The starting design is an 82-residue helical minibinder modelled against 2-amino-4-hydroxy-6-hydroxymethyldihydropteridine diphosphokinase, a folate biosynthesis enzyme, from Actinomycetota.

Target sequence: MRAFLGLGSNLGDRQAHLRTAVAGLPDVVAVSPLYETDPVGGPPQGAYLNAVVELDSDRSPRQLLSLAQELEVRAGRCRAERFGPRTLDIDVLLVGDLTVDEPDLVVPHPRMWQRRFVVAPLGDLAPDVVPVGALEASEGTVRRLTLTLSLNEVGGRDR

Starting design: SYRYNRELDKKFSSRDLDILENIGNALAESDDIEEMAKEVIKHLPDKSIDDIVLFFKINGDMPDDLAAELKAKLEAERKKLQ

Folding the sequences together gives this model.
């Protein structure tokens, strides 16, 4: 099944965190361009880096969420304590044509079409899954970067 | 991005959840719970304190003793608006 995950990082070496996420994901078939995304609201801070990855996977949505959570734990948190913001966020966006409606997992992701930092990279990667007009209707300020995550550079030699 | 939770999704708009995440990120290098409470009340003055604390417990893995401190600081900051 074609599965799509959203990647984000706002803290530390943002690019390194995204590379580590891609390297830790099985069955990656494509990675979108990187986008830089302005945070909406809150105090002044640096921008996010965002990307979308495509998997060709037989994993269930629940299995993909468990994998995402494991990778987030491995990436760690900013402070030395066991609490605080994550340095890596991974969202389950789409898993084939499956639907999930559970207390901690909804697929398709309920906010994905409102988020330009999802819609823009997803449109670069798989325009066939983006509804007509979704990019224009989405919100947020994003900038497409020329830099991409190379599977060879991130050590993703599972293939 | 923040971890999906149905209870939080019912209690907060997407924008409110983005604001909470951004406050946590902006104060990531400060262990100052009082400053976090000030920023939350500044941006979300009318939201339930228990729901705010739940967000940080779920998304920040905040332990119970710090969650209780955050709750007390949020209550104190809200009272200053009155």
């Amino acid at each position: 099944m074609r599965a799509f995950l959203g990647l984000g990082s706002n803290l530390g070496d943002r690019q390194a965190h995204l590379r580590t996420a891609v390297a830790g994901l099985p069955d990656v078939v494509a990675v979108s361009p990187l986008y830089e995304t302005d945070p909406v609201g809150g105090p002044p801070q640096g921008a996010y880096l965002n990307a979308v990855v495509e998997l060709d996977s037989d994993r269930s949505p629940r299995q993909l969420l468990s994998l995402a959570q494991e990778l987030e734990v491995r990436a760690g948190r900013c402070r030395a304590e066991r609490f605080g913001p994550r340095t890596l966020d991974i969202d389950v966006l789409l898993v084939g044509d499956l639907t999930v409606d559970e207390p901690d997992l909804v697929v398709p992701h309920p906010r994905m079409w409102q988020r330009r930092f999802v819609v823009a990279p997803l449109g670069d990667l798989a325009p066939d899954v983006v509804p007509v007009g979704a990019l224009e209707a989405s919100e947020g300020t994003v900038r497409r970067l020329t830099l991409t995550l190379s599977l060879n550079e991130v050590g993703g030699r599972d293939r | 991005s923040y971890r999906y939770n149905r209870e939080l999704d019912k209690k907060f708009s997407s924008r409110d959840l983005d604001i909470l995440e951004n406050i946590g990120n902006a104060l990531a290098e400060s262990d100052d719970i009082e400053e976090m409470a000030k920023e939350v009340i500044k941006h979300l003055p009318d939201k339930s304190i228990d729901d705010i604390v739940l967000f940080f417990k779920i998304n920040g893995d905040m332990p119970d003793d710090l969650a209780a401190e955050l709750k007390a600081k949020l209550e104190a900051e809200r009272k200053k608006l009155q």

The binder's N-terminal loop and first helix lie along the target stretch from D101 to R111. Its second helix meets the target's V40–Q45 loop and the strand residue Y48, while its later loops reach target R77, R79 and F83. All structures and effects described here come from comparing computed models, and none has been measured. Each design is made from the incumbent, the best design so far.

## Design 1: S1E/D9V

The paired swap S1E/D9V gives a large predicted loss. In the incumbent, S1 hydrogen-bonds to target D91, and D9 in helix 1 forms a salt bridge with target R111. The variant cannot be placed reliably, so its contacts are unknown. An acid facing D91 and the removal of the charge pair are both plausible causes.

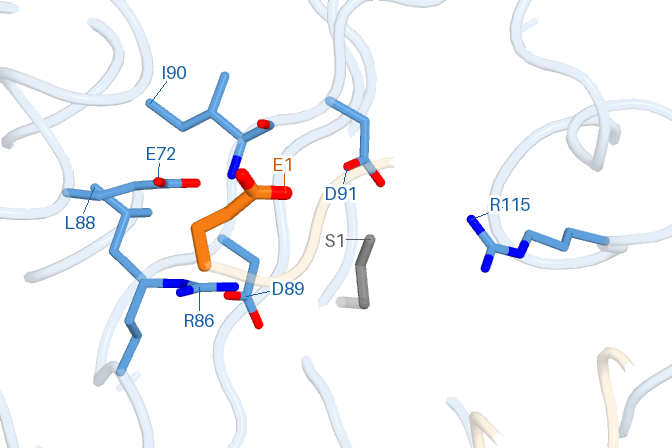
S1E, overlaid on the earlier pose near target D89, D91 and R115, with the old side chain gray, the new one orange and target residues blue. Each close-up shows one of several predicted models, with close polar atoms joined by dashes; the description keeps to bonds found in a majority of the models.

## Design 2: H43N/N59D

With H43N/N59D, computed binding is essentially unchanged. In helix 4, binder D59 keeps the backbone hydrogen bonds to target R77 and R86 and adds a salt bridge to R86. In helix 3, N43 gives up most of the histidine's contact with target G42. The effects may cancel or may both be small, and neither swap is kept.

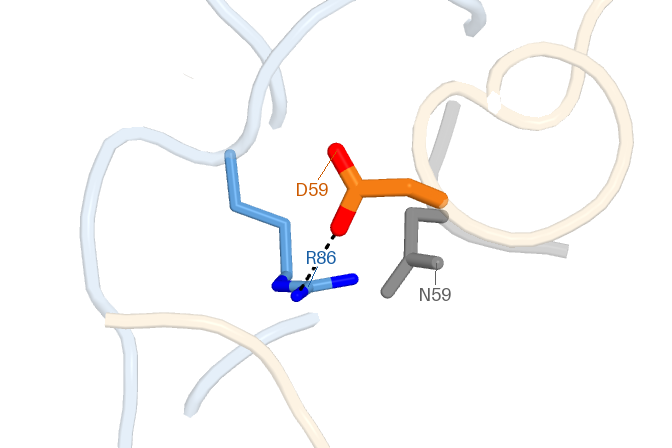
N59D beside target R86.

## Design 3: E21Y

E21Y leaves the modelled interaction about where it was. The helix 2 glutamate sits near the like charge of target D89, whereas tyrosine hydrogen-bonds to D89 and rests against target Y48. The contacts do not explain why this apparently better match brings no benefit, and the starting design remains the incumbent.

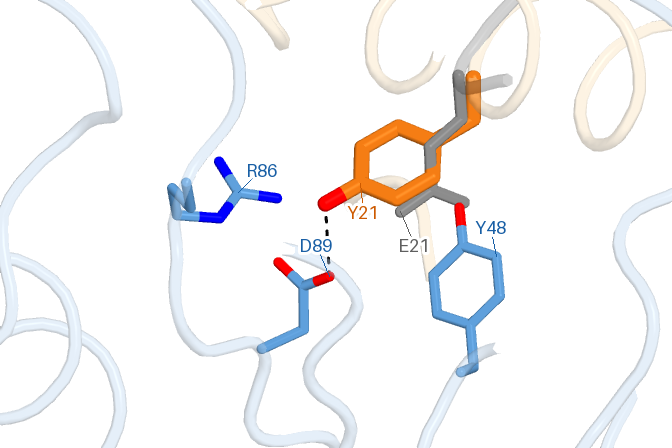
E21Y with target Y48, R86 and D89.

## Design 4: R6K/E39D

Computed binding goes down with R6K/E39D. Lysine in helix 1 preserves the salt bridge to target D101 but lacks arginine's hydrogen bonds to the backbone of D101 and E102. The shortened acid in helix 3 shifts from target P43 to G42. Charge alone may be insufficient at binder position 6, although the swaps are not separated here.

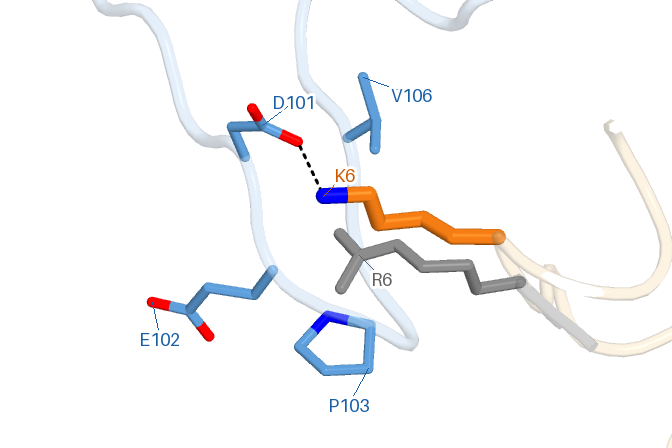
R6K next to target D101, E102 and P103.

## Design 5: R6A

R6A alone makes the modelled interaction much weaker. Alanine retains the backbone hydrogen bond and packing with target P103, but the salt bridge and hydrogen bonds to target D101 and E102 disappear. This suggests that arginine's guanidinium group, which combines charge with several hydrogen-bond donors, anchors the binder to this acidic loop.

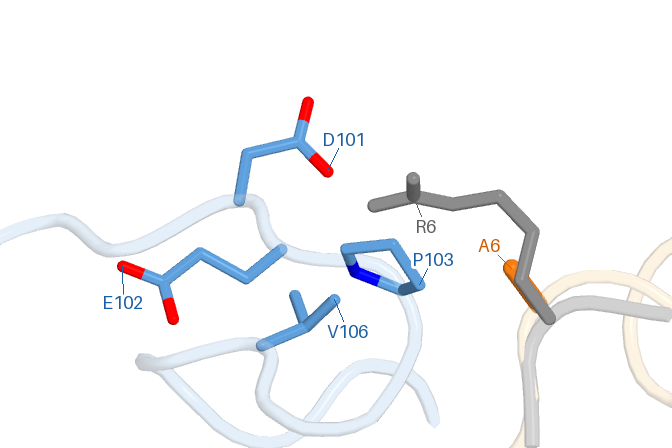
R6A facing target D101, E102, P103 and V106.

## Design 6: Y2F/M62Q

The result of Y2F/M62Q is a predicted loss. Without its hydroxyl, the ring in the binder's N-terminal loop cannot hydrogen-bond to target R115 and instead leans on target P85. In the loop after helix 4, binder Q62 keeps methionine's contact with target F83 and adds a hydrogen bond to the backbone of target R82. The missing hydroxyl or the more polar neighbour for F83 could account for the drop.

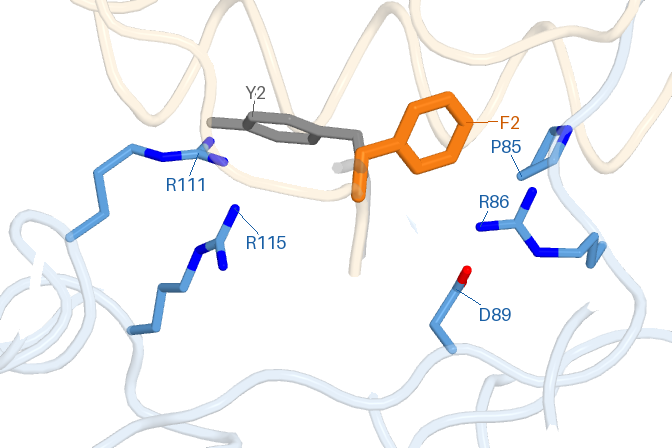
Y2F among target P85, R86, R111 and R115.

## Design 7: N22F

N22F brings a large predicted loss. The helix 2 asparagine hydrogen-bonds to target Y48 and to the backbone of V40 and G41. Phenylalanine lies against target P39, G42, P43 and Q45, but its ring cannot make those bonds, and binder N25 also loses its bond to Y48. Nonpolar contact seems a poor substitute for this polar network.

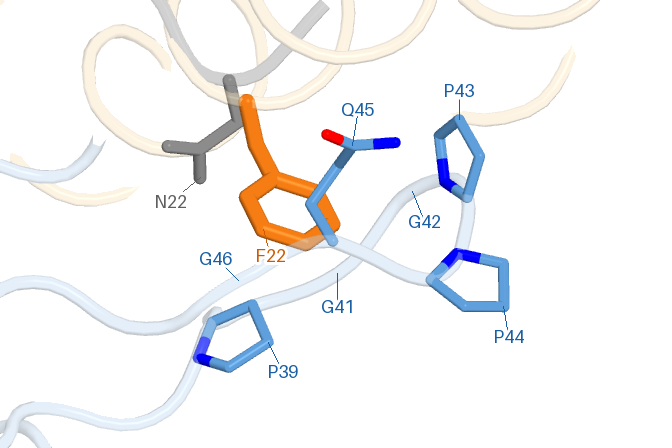
N22F along the target loop containing P39, G42, P43 and Q45.

## Design 8: S14T/N22D

S14T/N22D makes the modelled interaction stronger and becomes the incumbent. Both swaps lie in helix 2. Binder T14 extends the serine's contact with target R111 to Q114 and R115, and hydrogen-bonds to Q114. Binder D22, similar in shape to asparagine, preserves the hydrogen bonds at that position and now fits against target P39, G41 and Y48. Either swap, or both, could be responsible.

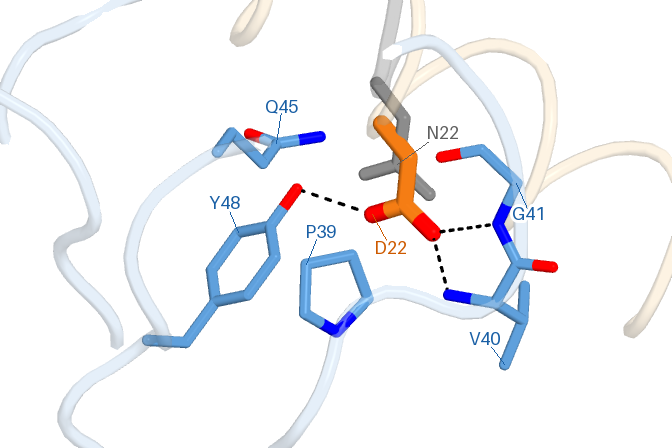
N22D with target P39, V40, G41, Q45 and Y48.

## Design 9: R3F/R15P

With R3F/R15P, the modelled interaction gets weaker. In the N-terminal loop, binder R3 forms a salt bridge with target E72 while sitting close to the positive target R86. Phenylalanine loses the bridge and only grazes R86. Binder position 15 has little contact before or after, but proline lacks a backbone hydrogen-bond donor and may disturb helix 2, where the adjacent T14 loses its packing with target R115. Neither swap is tested alone.

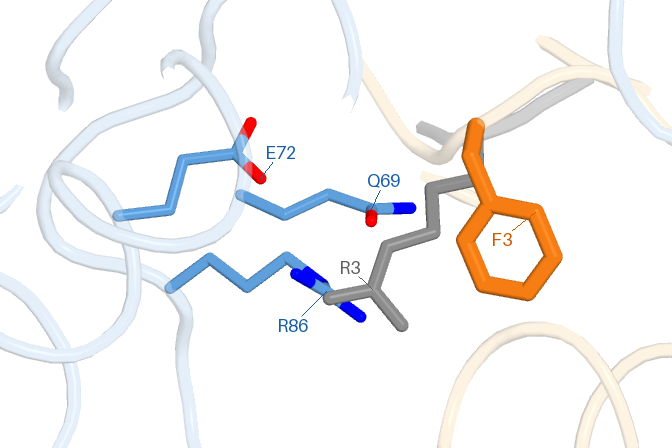
R3F near target Q69, E72 and R86.

## Design 10: D61N

Computed binding holds roughly steady after D61N. The aspartate, in the loop after helix 4, forms a salt bridge with target R77. The neutral asparagine gives this up and merely brushes the target stretch from R79 to F83. The charge pair appears dispensable, though new contacts from binder A28 and M36 to target F83 may compensate. The swap is not carried forward.

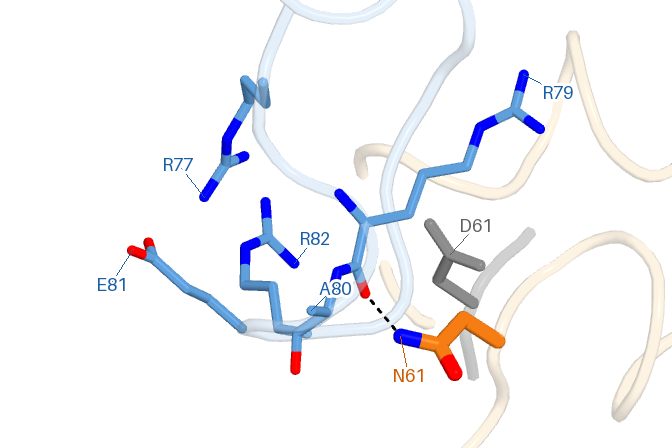
D61N beside target R77, R79 and R82.

## Design 11: D31G

D31G yields neither a predicted gain nor a loss. In the incumbent, this aspartate in the loop after helix 2 only skims target F83, and glycine makes no lasting contact at all. The salt bridge it made with target R79 in the starting design is already absent, so there is probably little to lose. The incumbent stays.

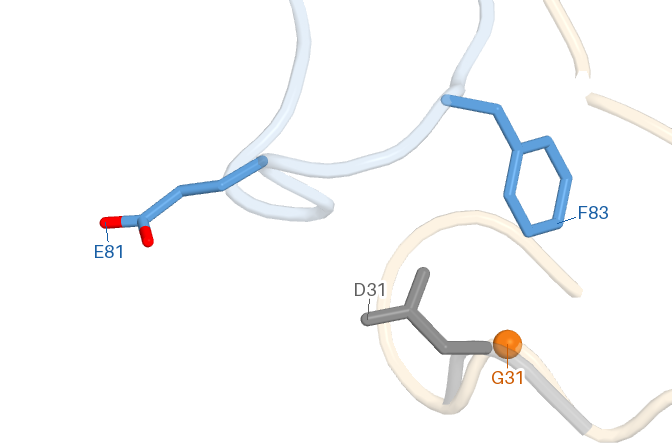
D31G near target E81 and F83.

## Design 12: R3H

R3H has no clear effect on computed binding and is not retained. Histidine replaces the salt bridge to target E72 with a hydrogen bond and settles against L65, Q69 and E72 on a target helix. It also removes arginine's positive charge from beside target R86. Giving up an attraction and a repulsion together may leave the balance unchanged.

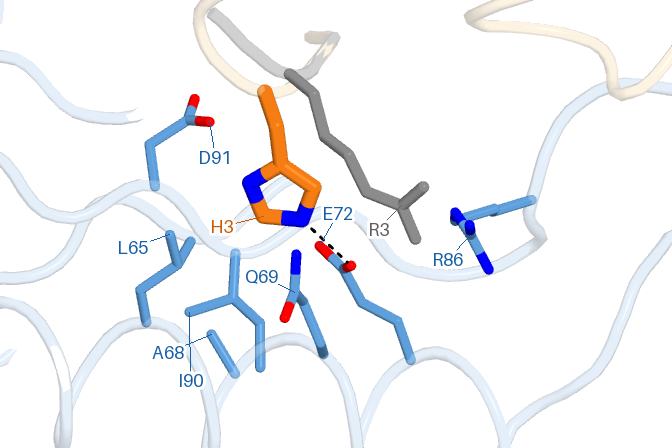
R3H with target L65, Q69, E72 and R86.

## Design 13: D22F

After D22F, computed binding goes down. The ring contacts target P39, V40 and Y48, and the binder backbone still bonds to target Q45, but the side-chain hydrogen bonds to V40, G41 and Y48 are gone. As with N22F, the likely explanation is that this part of the target needs a polar partner.

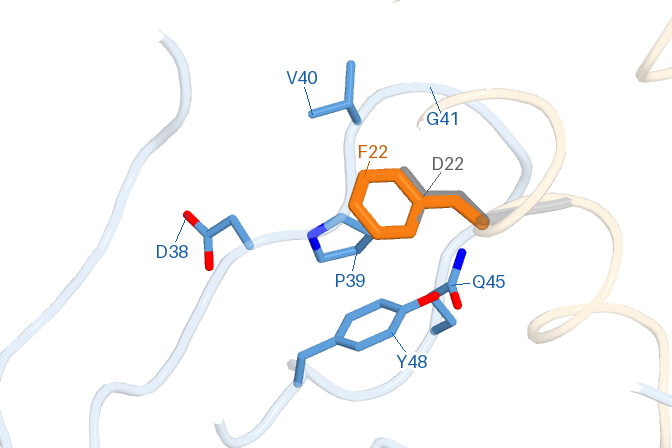
D22F against target P39, V40, G41 and Y48.

## Design 14: G24H

G24H gives a predicted gain and joins T14 and D22 in the incumbent. Glycine in helix 2 scarcely reaches target P85, whereas histidine lies against both F83 and P85. Its ring probably fills unused space beside this target loop, and binder A28 and M36 also pick up contact with F83. Replacing a flexible glycine may additionally steady the helix.

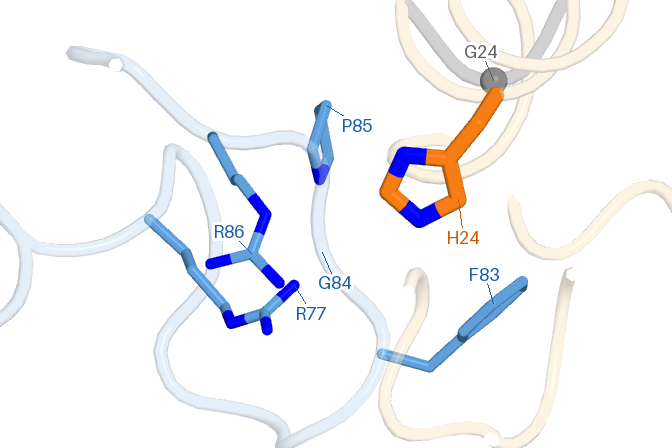
G24H beside target F83, G84 and P85.

## Design 15: D22Q

D22Q weakens the modelled interaction. Glutamine still hydrogen-bonds to the backbone of target V40 and G41, but it loses the bond to target Y48 and the close fit with G41. New bonds from binder N25 and H43 do not make up the difference. Polarity alone thus seems insufficient at binder position 22, where the extra methylene, the lost charge or both may matter.

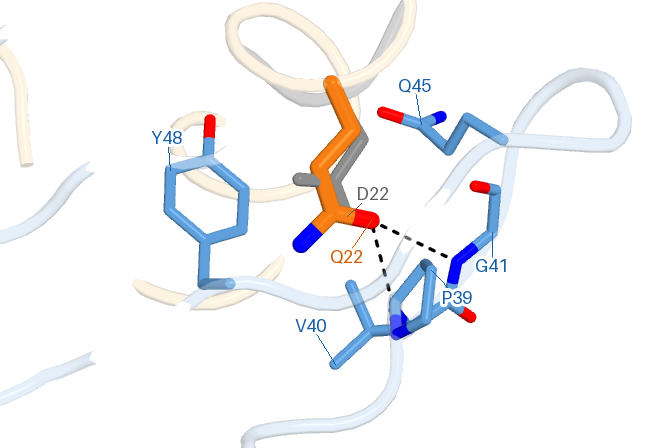
D22Q with target V40, G41, Q45 and Y48.

## Design 16: R3T

With R3T, the modelled interaction is much the same, so the incumbent is unchanged. Threonine makes only glancing contact with target Q69, R86 and D104, with neither the bridge to E72 nor the like-charge pairing with R86. Together with R3H, this suggests that arginine contributes little overall here. It also makes the lost salt bridge an unlikely sole cause of the R3F/R15P result.

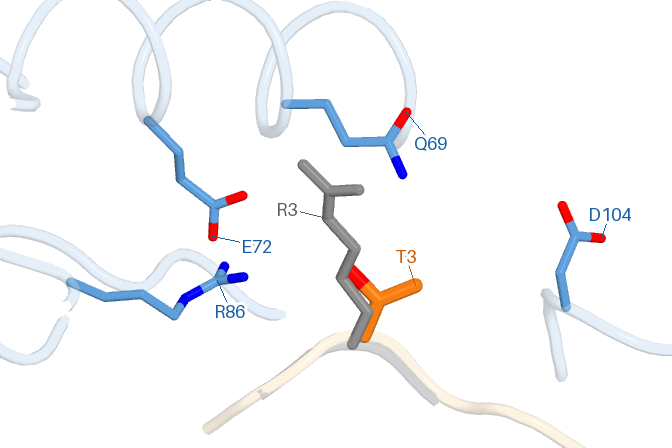
R3T near target Q69, E72, R86 and D104.

## Design 17: L27I

L27I is about neutral for computed binding and is set aside. The helix 2 leucine rests on target P43. Isoleucine loses that contact, while its backbone hydrogen-bonds to target R79 and the adjacent binder A28 moves from target F83 to L11 and C78. This looks like an exchange of contacts of similar worth.

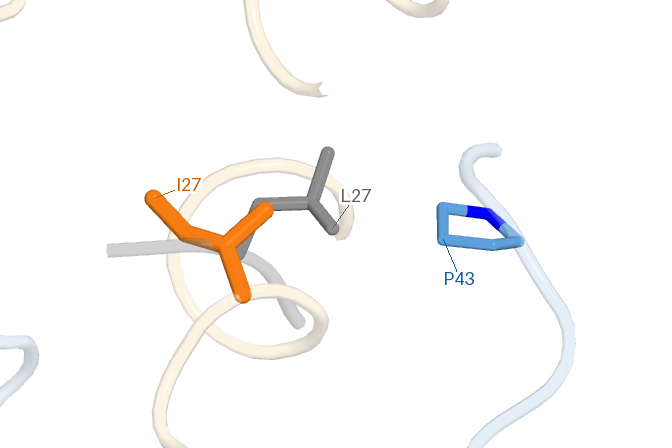
L27I next to target P43.

## Design 18: E29D

With E29D, computed binding goes up, and the swap is kept. In the loop after helix 2, glutamate lies against target C78 and P85, whereas the shorter aspartate only lightly touches R79 and F83. Its own contacts therefore do not explain the gain. The loop may settle differently: binder N25 gains a backbone hydrogen bond to target R79, H24 shifts its packing from target F83 to G84, and F83 meets binder P63 in place of M36 and F56.

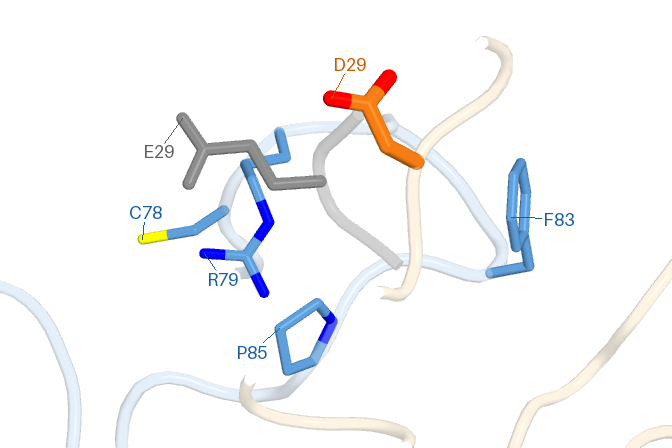
E29D among target C78, R79, F83 and P85.

## The final design

The best design overall carries S14T/N22D/G24H/E29D, and its modelled interaction is much stronger than that of the starting design.

Final design: SYRYNRELDKKFSTRDLDILEDIHNALADSDDIEEMAKEVIKHLPDKSIDDIVLFFKINGDMPDDLAAELKAKLEAERKKLQ

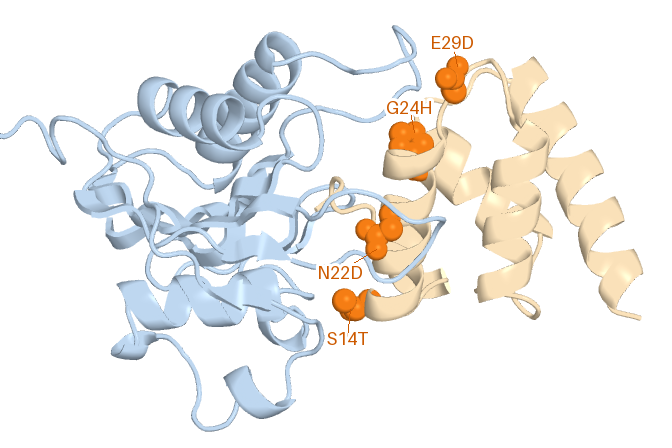
The whole final complex, with the target pale blue, the binder pale orange and the side chains of S14T/N22D/G24H/E29D as orange spheres.

## What the target wants

The predictions favor two polar anchors. One is arginine at binder position 6, which pairs with target D101 and bonds to the backbone of D101 and E102. The other is a short hydrogen-bonding side chain at binder position 22, aspartate in the best design, which links the target's V40–G41 backbone with Y48.

Around these, the models favor histidine over glycine at binder position 24, against the target's F83–P85 loop, and aspartate over glutamate at position 29. Threonine at position 14, facing target R111, Q114 and R115, is supported only together with D22. Binder S1, Y2 and D9 are reasonable to preserve, although the evidence comes from paired swaps. Binder positions 21, 27, 31 and 61 tolerate the swaps tried, and position 3 accepts histidine or threonine.

The predictions argue against trimming binder R6 and against phenylalanine or glutamine at position 22, and more tentatively against proline in helix 2. An extra salt bridge or hydrogen bond does not by itself ensure a predicted gain.